# Nanobody mutations against a barstar family protein, trial by trial

The target is a barstar family protein from Brevundimonas sp.

Target sequence: MPLRLEIESGKIDGLEDVHDLVAELPGLPIWFGRNLDALSELAYFVKEPLDIVLINSSALERRLGRRDYKALMSTLEDIRDSPNDDPNWQPVTLTLTPLRR

Starting nanobody, numbered sequentially along the chain rather than by an antibody scheme: QVQLQESGGGLVQAGGSLRLSCAASGSSFIIIATGWYRQAPGKEREFVATIYSNGETAYADSVKGRFTISRDNAKNTVYLQMNSLKPEDTAVYYCAVFVRRSSGRRRFRRYWGQGTQVTVSS

Every structure and every outcome below is computed, not measured, so real binding experiments could disagree.

## I32L

I32 sits in CDR1 of the binder, where its greasy side chain rests against D37, on a helix of the target. The mutation swaps it for leucine, a side chain of the same size and character.

The I32L variant, modelled in complex with the target, is seemingly no different as a binder, so the reference stays as it is. L32 rests against D37 just as I32 does. The likely reason is simply that the two side chains are so alike.

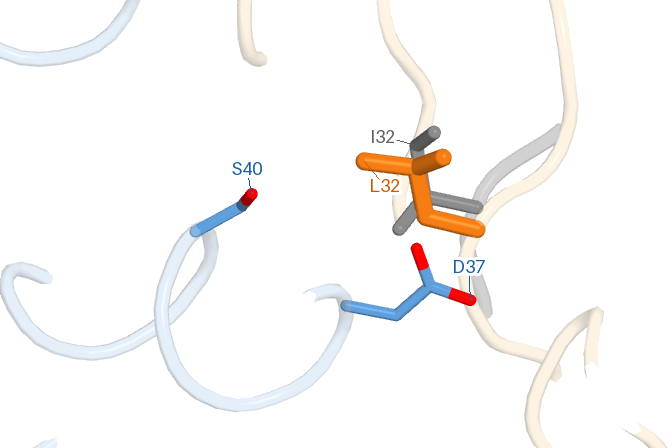
Close-up of I32L, with the old side chain in gray, the new one in orange and the target's D37 and S40 in blue. Each close-up shows one of several predicted models, with close polar atoms joined by dashes; the text counts only contacts that most of the models share.

## F108K

F108 is in CDR3. Its ring lies against the target's S40, D78, I79, S82 and W89, and its backbone hydrogen-bonds to N84. The mutation puts a long, positively charged lysine there.

Benchmarked against the reference, the F108K variant ranks far lower for predicted binding, and it is dropped. The model no longer places the complex with confidence, so there are no new contacts to interpret. A plausible reason is that lysine gives up the greasy surface that F108 offers to I79 and W89.

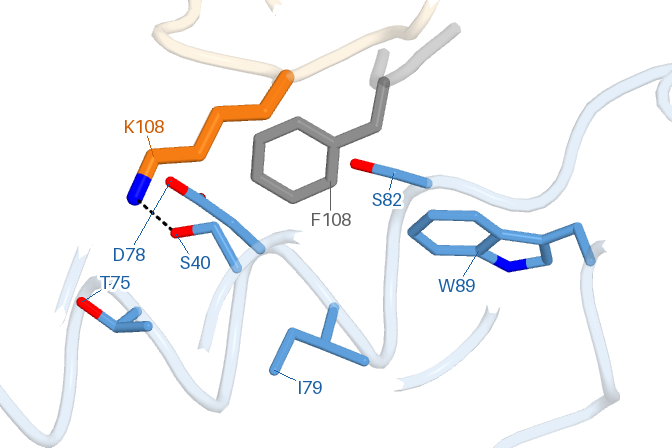
Close-up of F108K, with the target's S40, T75, D78, I79, S82 and W89.

## N54R and F108I

This trial makes two mutations. N54, in CDR2, reaches D37 only through a hydrogen bond from its backbone, and it becomes arginine. F108, with the contacts described above, becomes isoleucine, which is smaller but still greasy.

The double mutant should bind the target more avidly than the reference, by a plain margin in the predictions, and it becomes the new reference. I108 keeps D78, S82 and W89, and its backbone now hydrogen-bonds to S82 instead of N84. R54 makes only slight contact with D37 here. Nearby, F98 shifts off S40 and W89 and onto F45, while R109 gains contacts with S82 and N84. An arginine near an acidic residue is reasonable chemistry, but the two mutations arrive together, so neither can be given the credit.

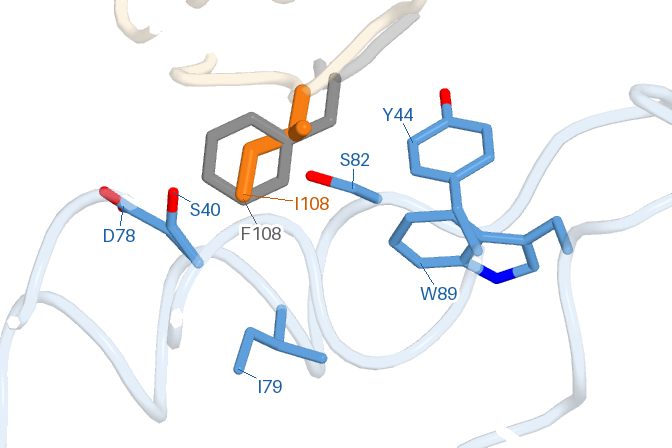
Close-up of F108I, with the target's S40, Y44, D78, I79, S82 and W89.

## Y52L and F98L

Both mutations replace an aromatic ring with leucine. Y52, in CDR2, hydrogen-bonds through its side chain to the backbone of G33 and lies against G33, N35, D37 and A38. F98, in CDR3, covers E41, Y44 and F45.

Predicted change in binding for Y52L with F98L: a large decrease. The reference stands. The binder settles in a different pose, with L52 now against W31, Y44 and F45, and L98 left with Y44 alone. Leucine has no hydroxyl, so it cannot replace the tyrosine's hydrogen bond to G33, which may be part of the problem. The pair doesn't show which loss matters more.

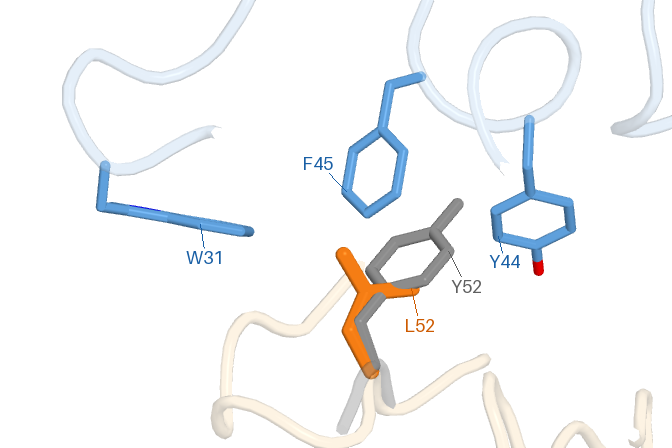
Close-up of Y52L, with the old binder laid onto the new pose and the target's W31, Y44 and F45.

## S53M and I108H

S53, in CDR2, hydrogen-bonds to D37 through its side chain, and it becomes methionine. I108, resting on D78, S82 and W89, becomes histidine.

The S53M and I108H variant, modelled in complex with the target, is seemingly a much weaker binder, and it is not kept. Yet many contacts survive. M53 stays on D37 and gains a backbone hydrogen bond to it, and H108 still covers D78, S82 and W89 while adding hydrogen bonds to S82 and N84. Elsewhere, R106 loses its hydrogen bond to S74, and R109 loses its bond to the backbone of S82. These changes don't clearly explain so large a drop.

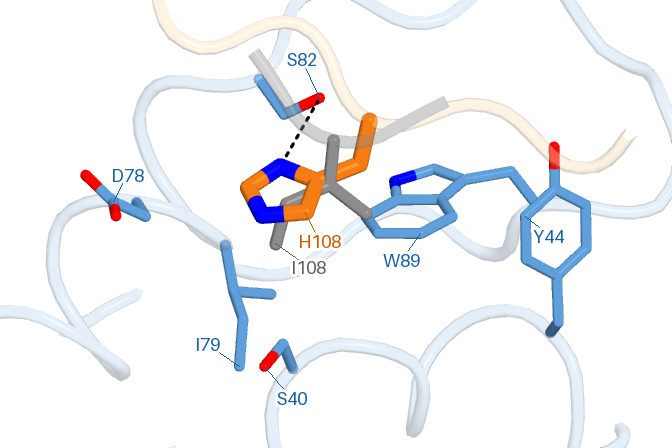
Close-up of I108H, with the target's S40, Y44, D78, I79, S82 and W89.

## F98H and R110E

F98 covers E41, Y44 and F45. R110, also in CDR3, forms a salt bridge with D86, hydrogen-bonds to N88 and lies along Y44. The mutations make F98 a histidine and R110 a glutamate, which reverses the charge at 110.

Benchmarked against the reference, this variant ranks far lower for predicted binding, and the reference is unchanged. The complex can't be placed with confidence, so no new contacts can be read. Glutamate would set a negative charge near the negative D86, a likely source of repulsion, though the share due to F98H remains unknown.

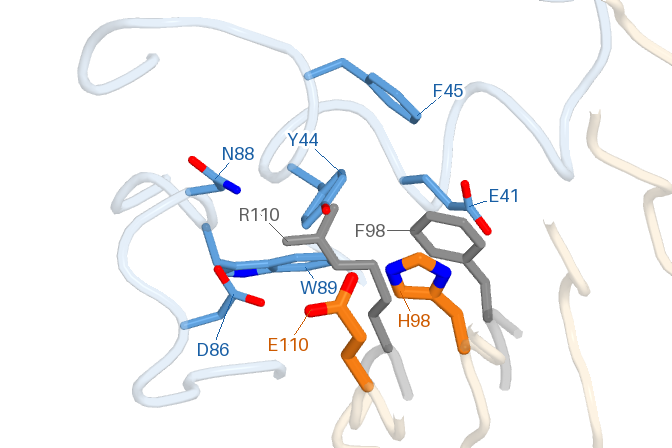
Close-up of F98H and R110E, with the target's E41, Y44, F45, D86, N88 and W89.

## R106P

R106, in CDR3, forms a salt bridge with D78 and hydrogen-bonds to S74. Proline can do neither, and it also stiffens the backbone.

The R106P mutant should bind the target more avidly than the reference, again by a plain margin in the predictions, and it is carried forward. P106 rests on S82 and N84. The salt bridge to D78 isn't lost to the interface, because R100 of the binder now makes it. R109 gives up its contacts with S82 and N84. Perhaps the stiffer loop suits this arrangement, with a neighboring arginine serving D78.

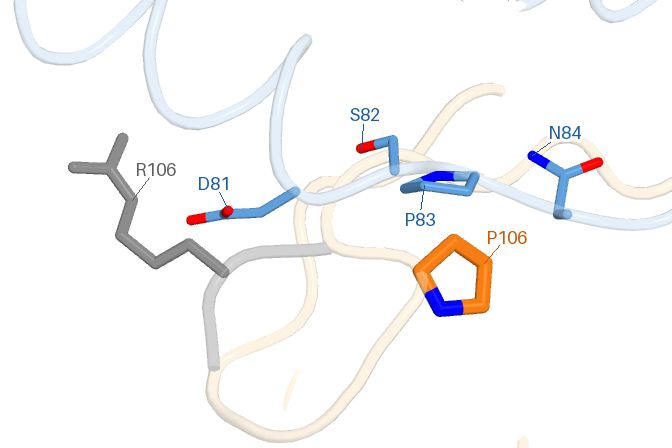
Close-up of R106P, with the old binder laid onto the new pose and the target's D81, S82, P83 and N84.

## R110N

R110 still bridges to D86, bonds to N88 and lies along Y44. Asparagine is shorter and carries no charge.

Predicted change in binding for R110N: a large decrease. The mutation is dropped. N110 keeps a hydrogen bond to D86 and touches W89, but it loses Y44 and N88. Next to it, I108 loses its backbone hydrogen bond to Y44. This is a single mutation, so the drop belongs to position 110, and the missing charge and reach are the likely cause.

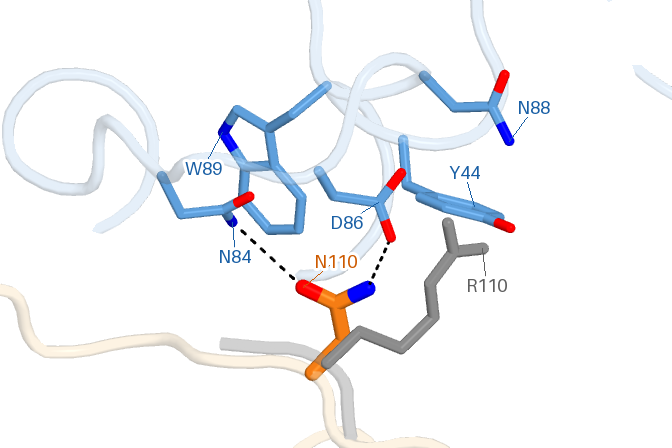
Close-up of R110N, with the target's Y44, N84, D86, N88 and W89.

## T50I and R105Y

T50, in CDR2, makes only marginal contact with W31, and it becomes isoleucine. R105, in CDR3, forms a salt bridge with D81, and it becomes tyrosine.

The T50I and R105Y variant, modelled in complex with the target, is seemingly a weaker binder, so the reference holds. I50 does gain a proper contact with W31, and Y105 lies against D81 and P83. Tyrosine is neutral, however, so the salt bridge to D81 is gone, which may outweigh the added contact. With two mutations, that stays an inference.

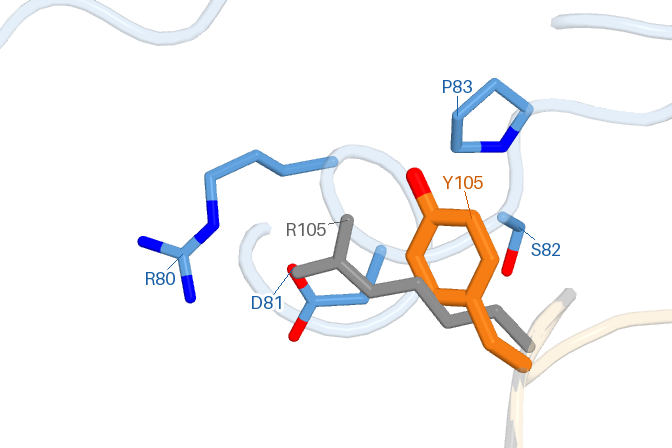
Close-up of R105Y, with the target's R80, D81, S82 and P83.

## Y52D and Y59F

Y52 has its full set of contacts across G33, N35, D37 and A38, and it becomes aspartate. Y59, also in CDR2, just grazes W31, and it becomes phenylalanine.

Benchmarked against the reference, the double mutant ranks far lower for predicted binding, and it goes no further. The model again finds no placement it trusts. Aspartate would bring a negative charge close to D37, which is likely unfavorable. Y59F looks the milder change, but the trial doesn't separate them.

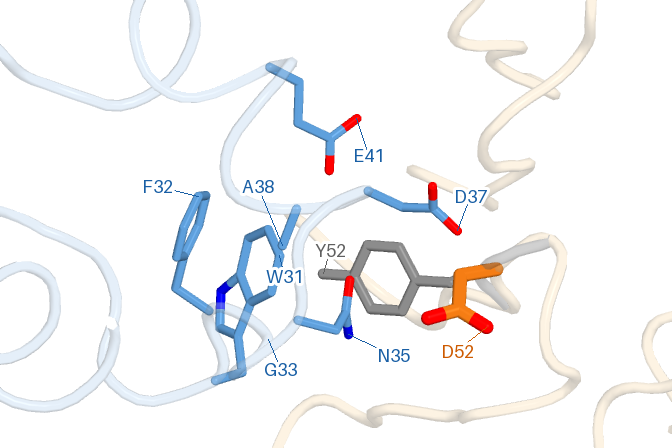
Close-up of Y52D, with the variant laid onto the earlier design's pose and the target's W31, F32, G33, N35, D37, A38 and E41.

## Y52H and S53K

Y52 now becomes histidine, and its neighbor S53, hydrogen-bonded to D37, becomes lysine.

The double mutant should bind the target far less avidly than the reference, according to the predictions, and the reference stays. The binder shifts to another pose. There H52 hydrogen-bonds to E41 and lies against Y44 and F45, while K53 forms a salt bridge with E41. These are sensible contacts taken singly, but they seem not to repay the loss of the tyrosine's contacts around G33 and D37.

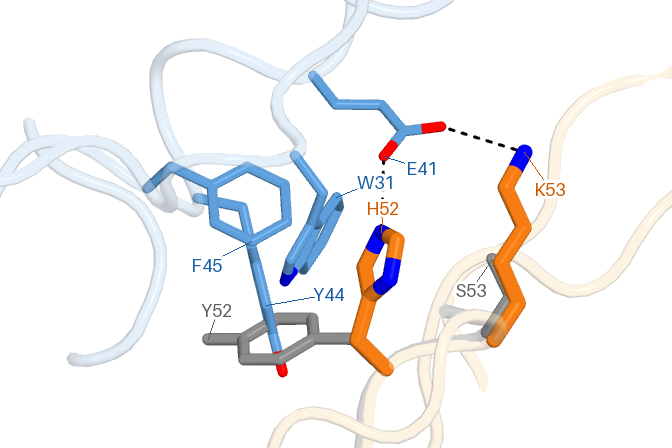
Close-up of Y52H and S53K, with the old binder laid onto the new pose and the target's W31, E41, Y44 and F45.

## P106S

P106 rests on S82 and N84. Serine is small, polar and more flexible.

Predicted change in binding for P106S: a decrease. Proline stays. S106 keeps S82 and adds a hydrogen bond to the backbone of P83, so its own contacts look fair. The losses are next door, where R105 lets go of D81 and R100 no longer lies against D78. This fits the idea that proline's stiffness helps the loop present its arginines.

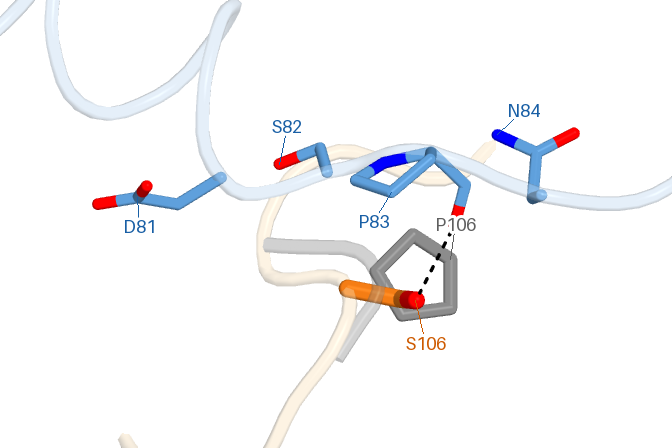
Close-up of P106S, with the target's D81, S82, P83 and N84.

## S53E and R54Y

S53 hydrogen-bonds to D37, and R54 now forms a salt bridge with the same residue. The mutations turn them into glutamate and tyrosine.

The S53E and R54Y variant, modelled in complex with the target, is seemingly a far weaker binder, and it is set aside. No trustworthy placement emerges. The pair removes a positive charge and adds a negative one beside D37, so repulsion is the likely reason, with the two effects unseparated.

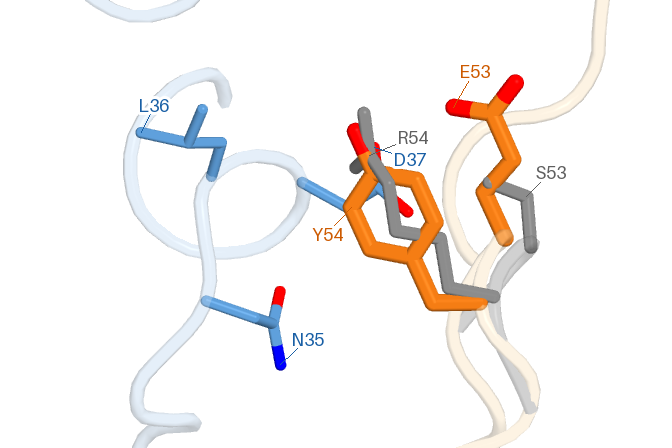
Close-up of R54Y and S53E, with the variant laid onto the earlier design's pose and the target's N35, L36 and D37.

## S28G and A33S

Both residues are in CDR1. S28 has no lasting contact with the target, and it becomes glycine. A33 only brushes E41, and it becomes serine.

Benchmarked against the reference, this variant ranks higher for predicted binding, by a plain margin, and it becomes the new reference. G28 still touches nothing, while S33 hydrogen-bonds to E41. The added hydroxyl is the likelier contributor, though the glycine can't be ruled out.

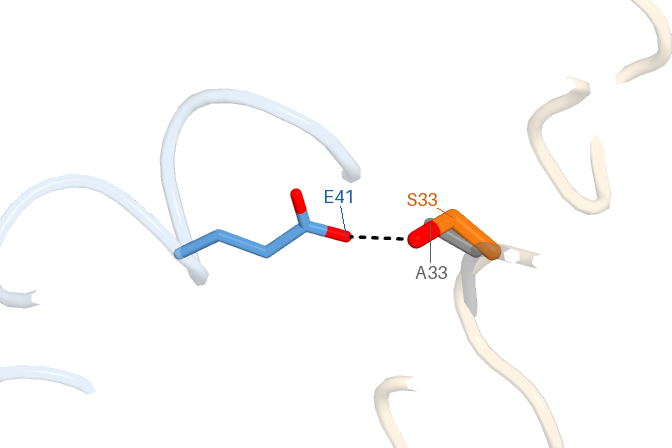
Close-up of A33S, with the target's E41.

## A58V and R110F

A58, in CDR2, is at the edge of contact with W31, and it becomes valine. R110, with its salt bridge to D86, becomes phenylalanine.

The double mutant should bind the target less avidly than the reference, the predictions suggest, and it is not adopted. V58 adds only a faint touch on G33. F110 keeps Y44 but loses D86 and N88, as expected of a side chain with no charge or polar group. Y52 also loses its hydrogen bond to G33, so the blame can't be pinned on one mutation.

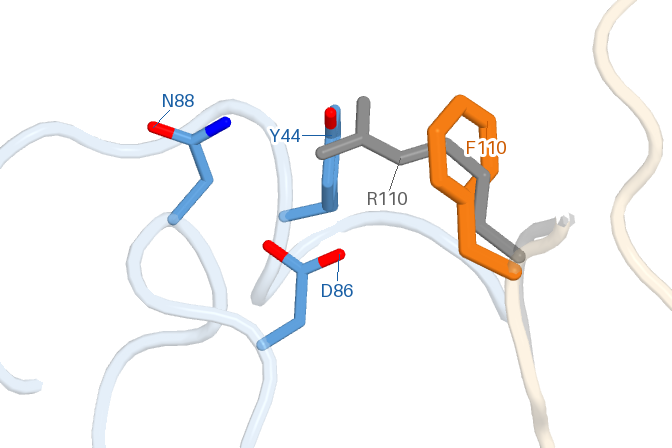
Close-up of R110F, with the target's Y44, D86 and N88.

## Y59P

Y59 still just grazes W31. Proline removes the ring altogether.

Predicted change in binding for Y59P: none to speak of. The reference is kept. P59 has no lasting contact with the target, and since Y59 contributes so little, there is little to lose.

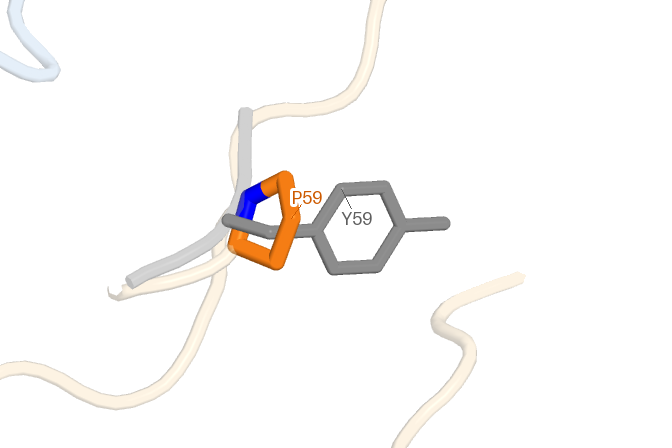
Close-up of Y59P, where no target residue is close enough to be drawn.

## The best design

The overall best is the reference set by S28G and A33S, which also carries N54R, F108I and R106P. It is predicted to bind far better than the starting nanobody.

Final nanobody: QVQLQESGGGLVQAGGSLRLSCAASGSGFIIISTGWYRQAPGKEREFVATIYSRGETAYADSVKGRFTISRDNAKNTVYLQMNSLKPEDTAVYYCAVFVRRSSGRPRIRRYWGQGTQVTVSS

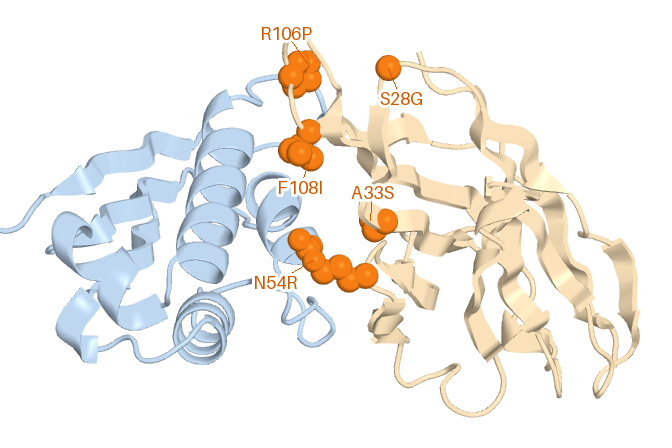
The whole final complex, with the target in pale blue, the binder in pale orange and the side chains that differ from the start as orange spheres.

## What this target wants from a binder

The predictions favor a binder that matches the target's acidic residues with positive charge. In CDR3, R100 serves D78, R105 serves D81 and R110 serves D86. Position 110 has the clearest support, since asparagine alone costs a great deal there, and glutamate and phenylalanine also fare worse in pairs. The case for R105 rests on a paired trial.

In CDR2, keep Y52: leucine, aspartate and histidine all do far worse, though always alongside another mutation. Keep S53 small and polar next to D37, and prefer arginine at 54, with the same caution about pairs. In CDR1, a serine at 33 can reach E41, while 32 accepts either isoleucine or leucine.

Position 108 wants a greasy side chain: lysine alone is very costly, and histidine does badly in a pair. Position 98 looks best as phenylalanine, though its replacements were never tested alone. Proline suits 106 better than arginine or serine, even though it makes fewer polar contacts itself.

Avoid adding negative charge near D37 or D86, and don't judge a mutation only by the new contacts it makes. Several variants here gain reasonable ones and are still predicted to bind worse. Position 59 seems free to change, at least to proline.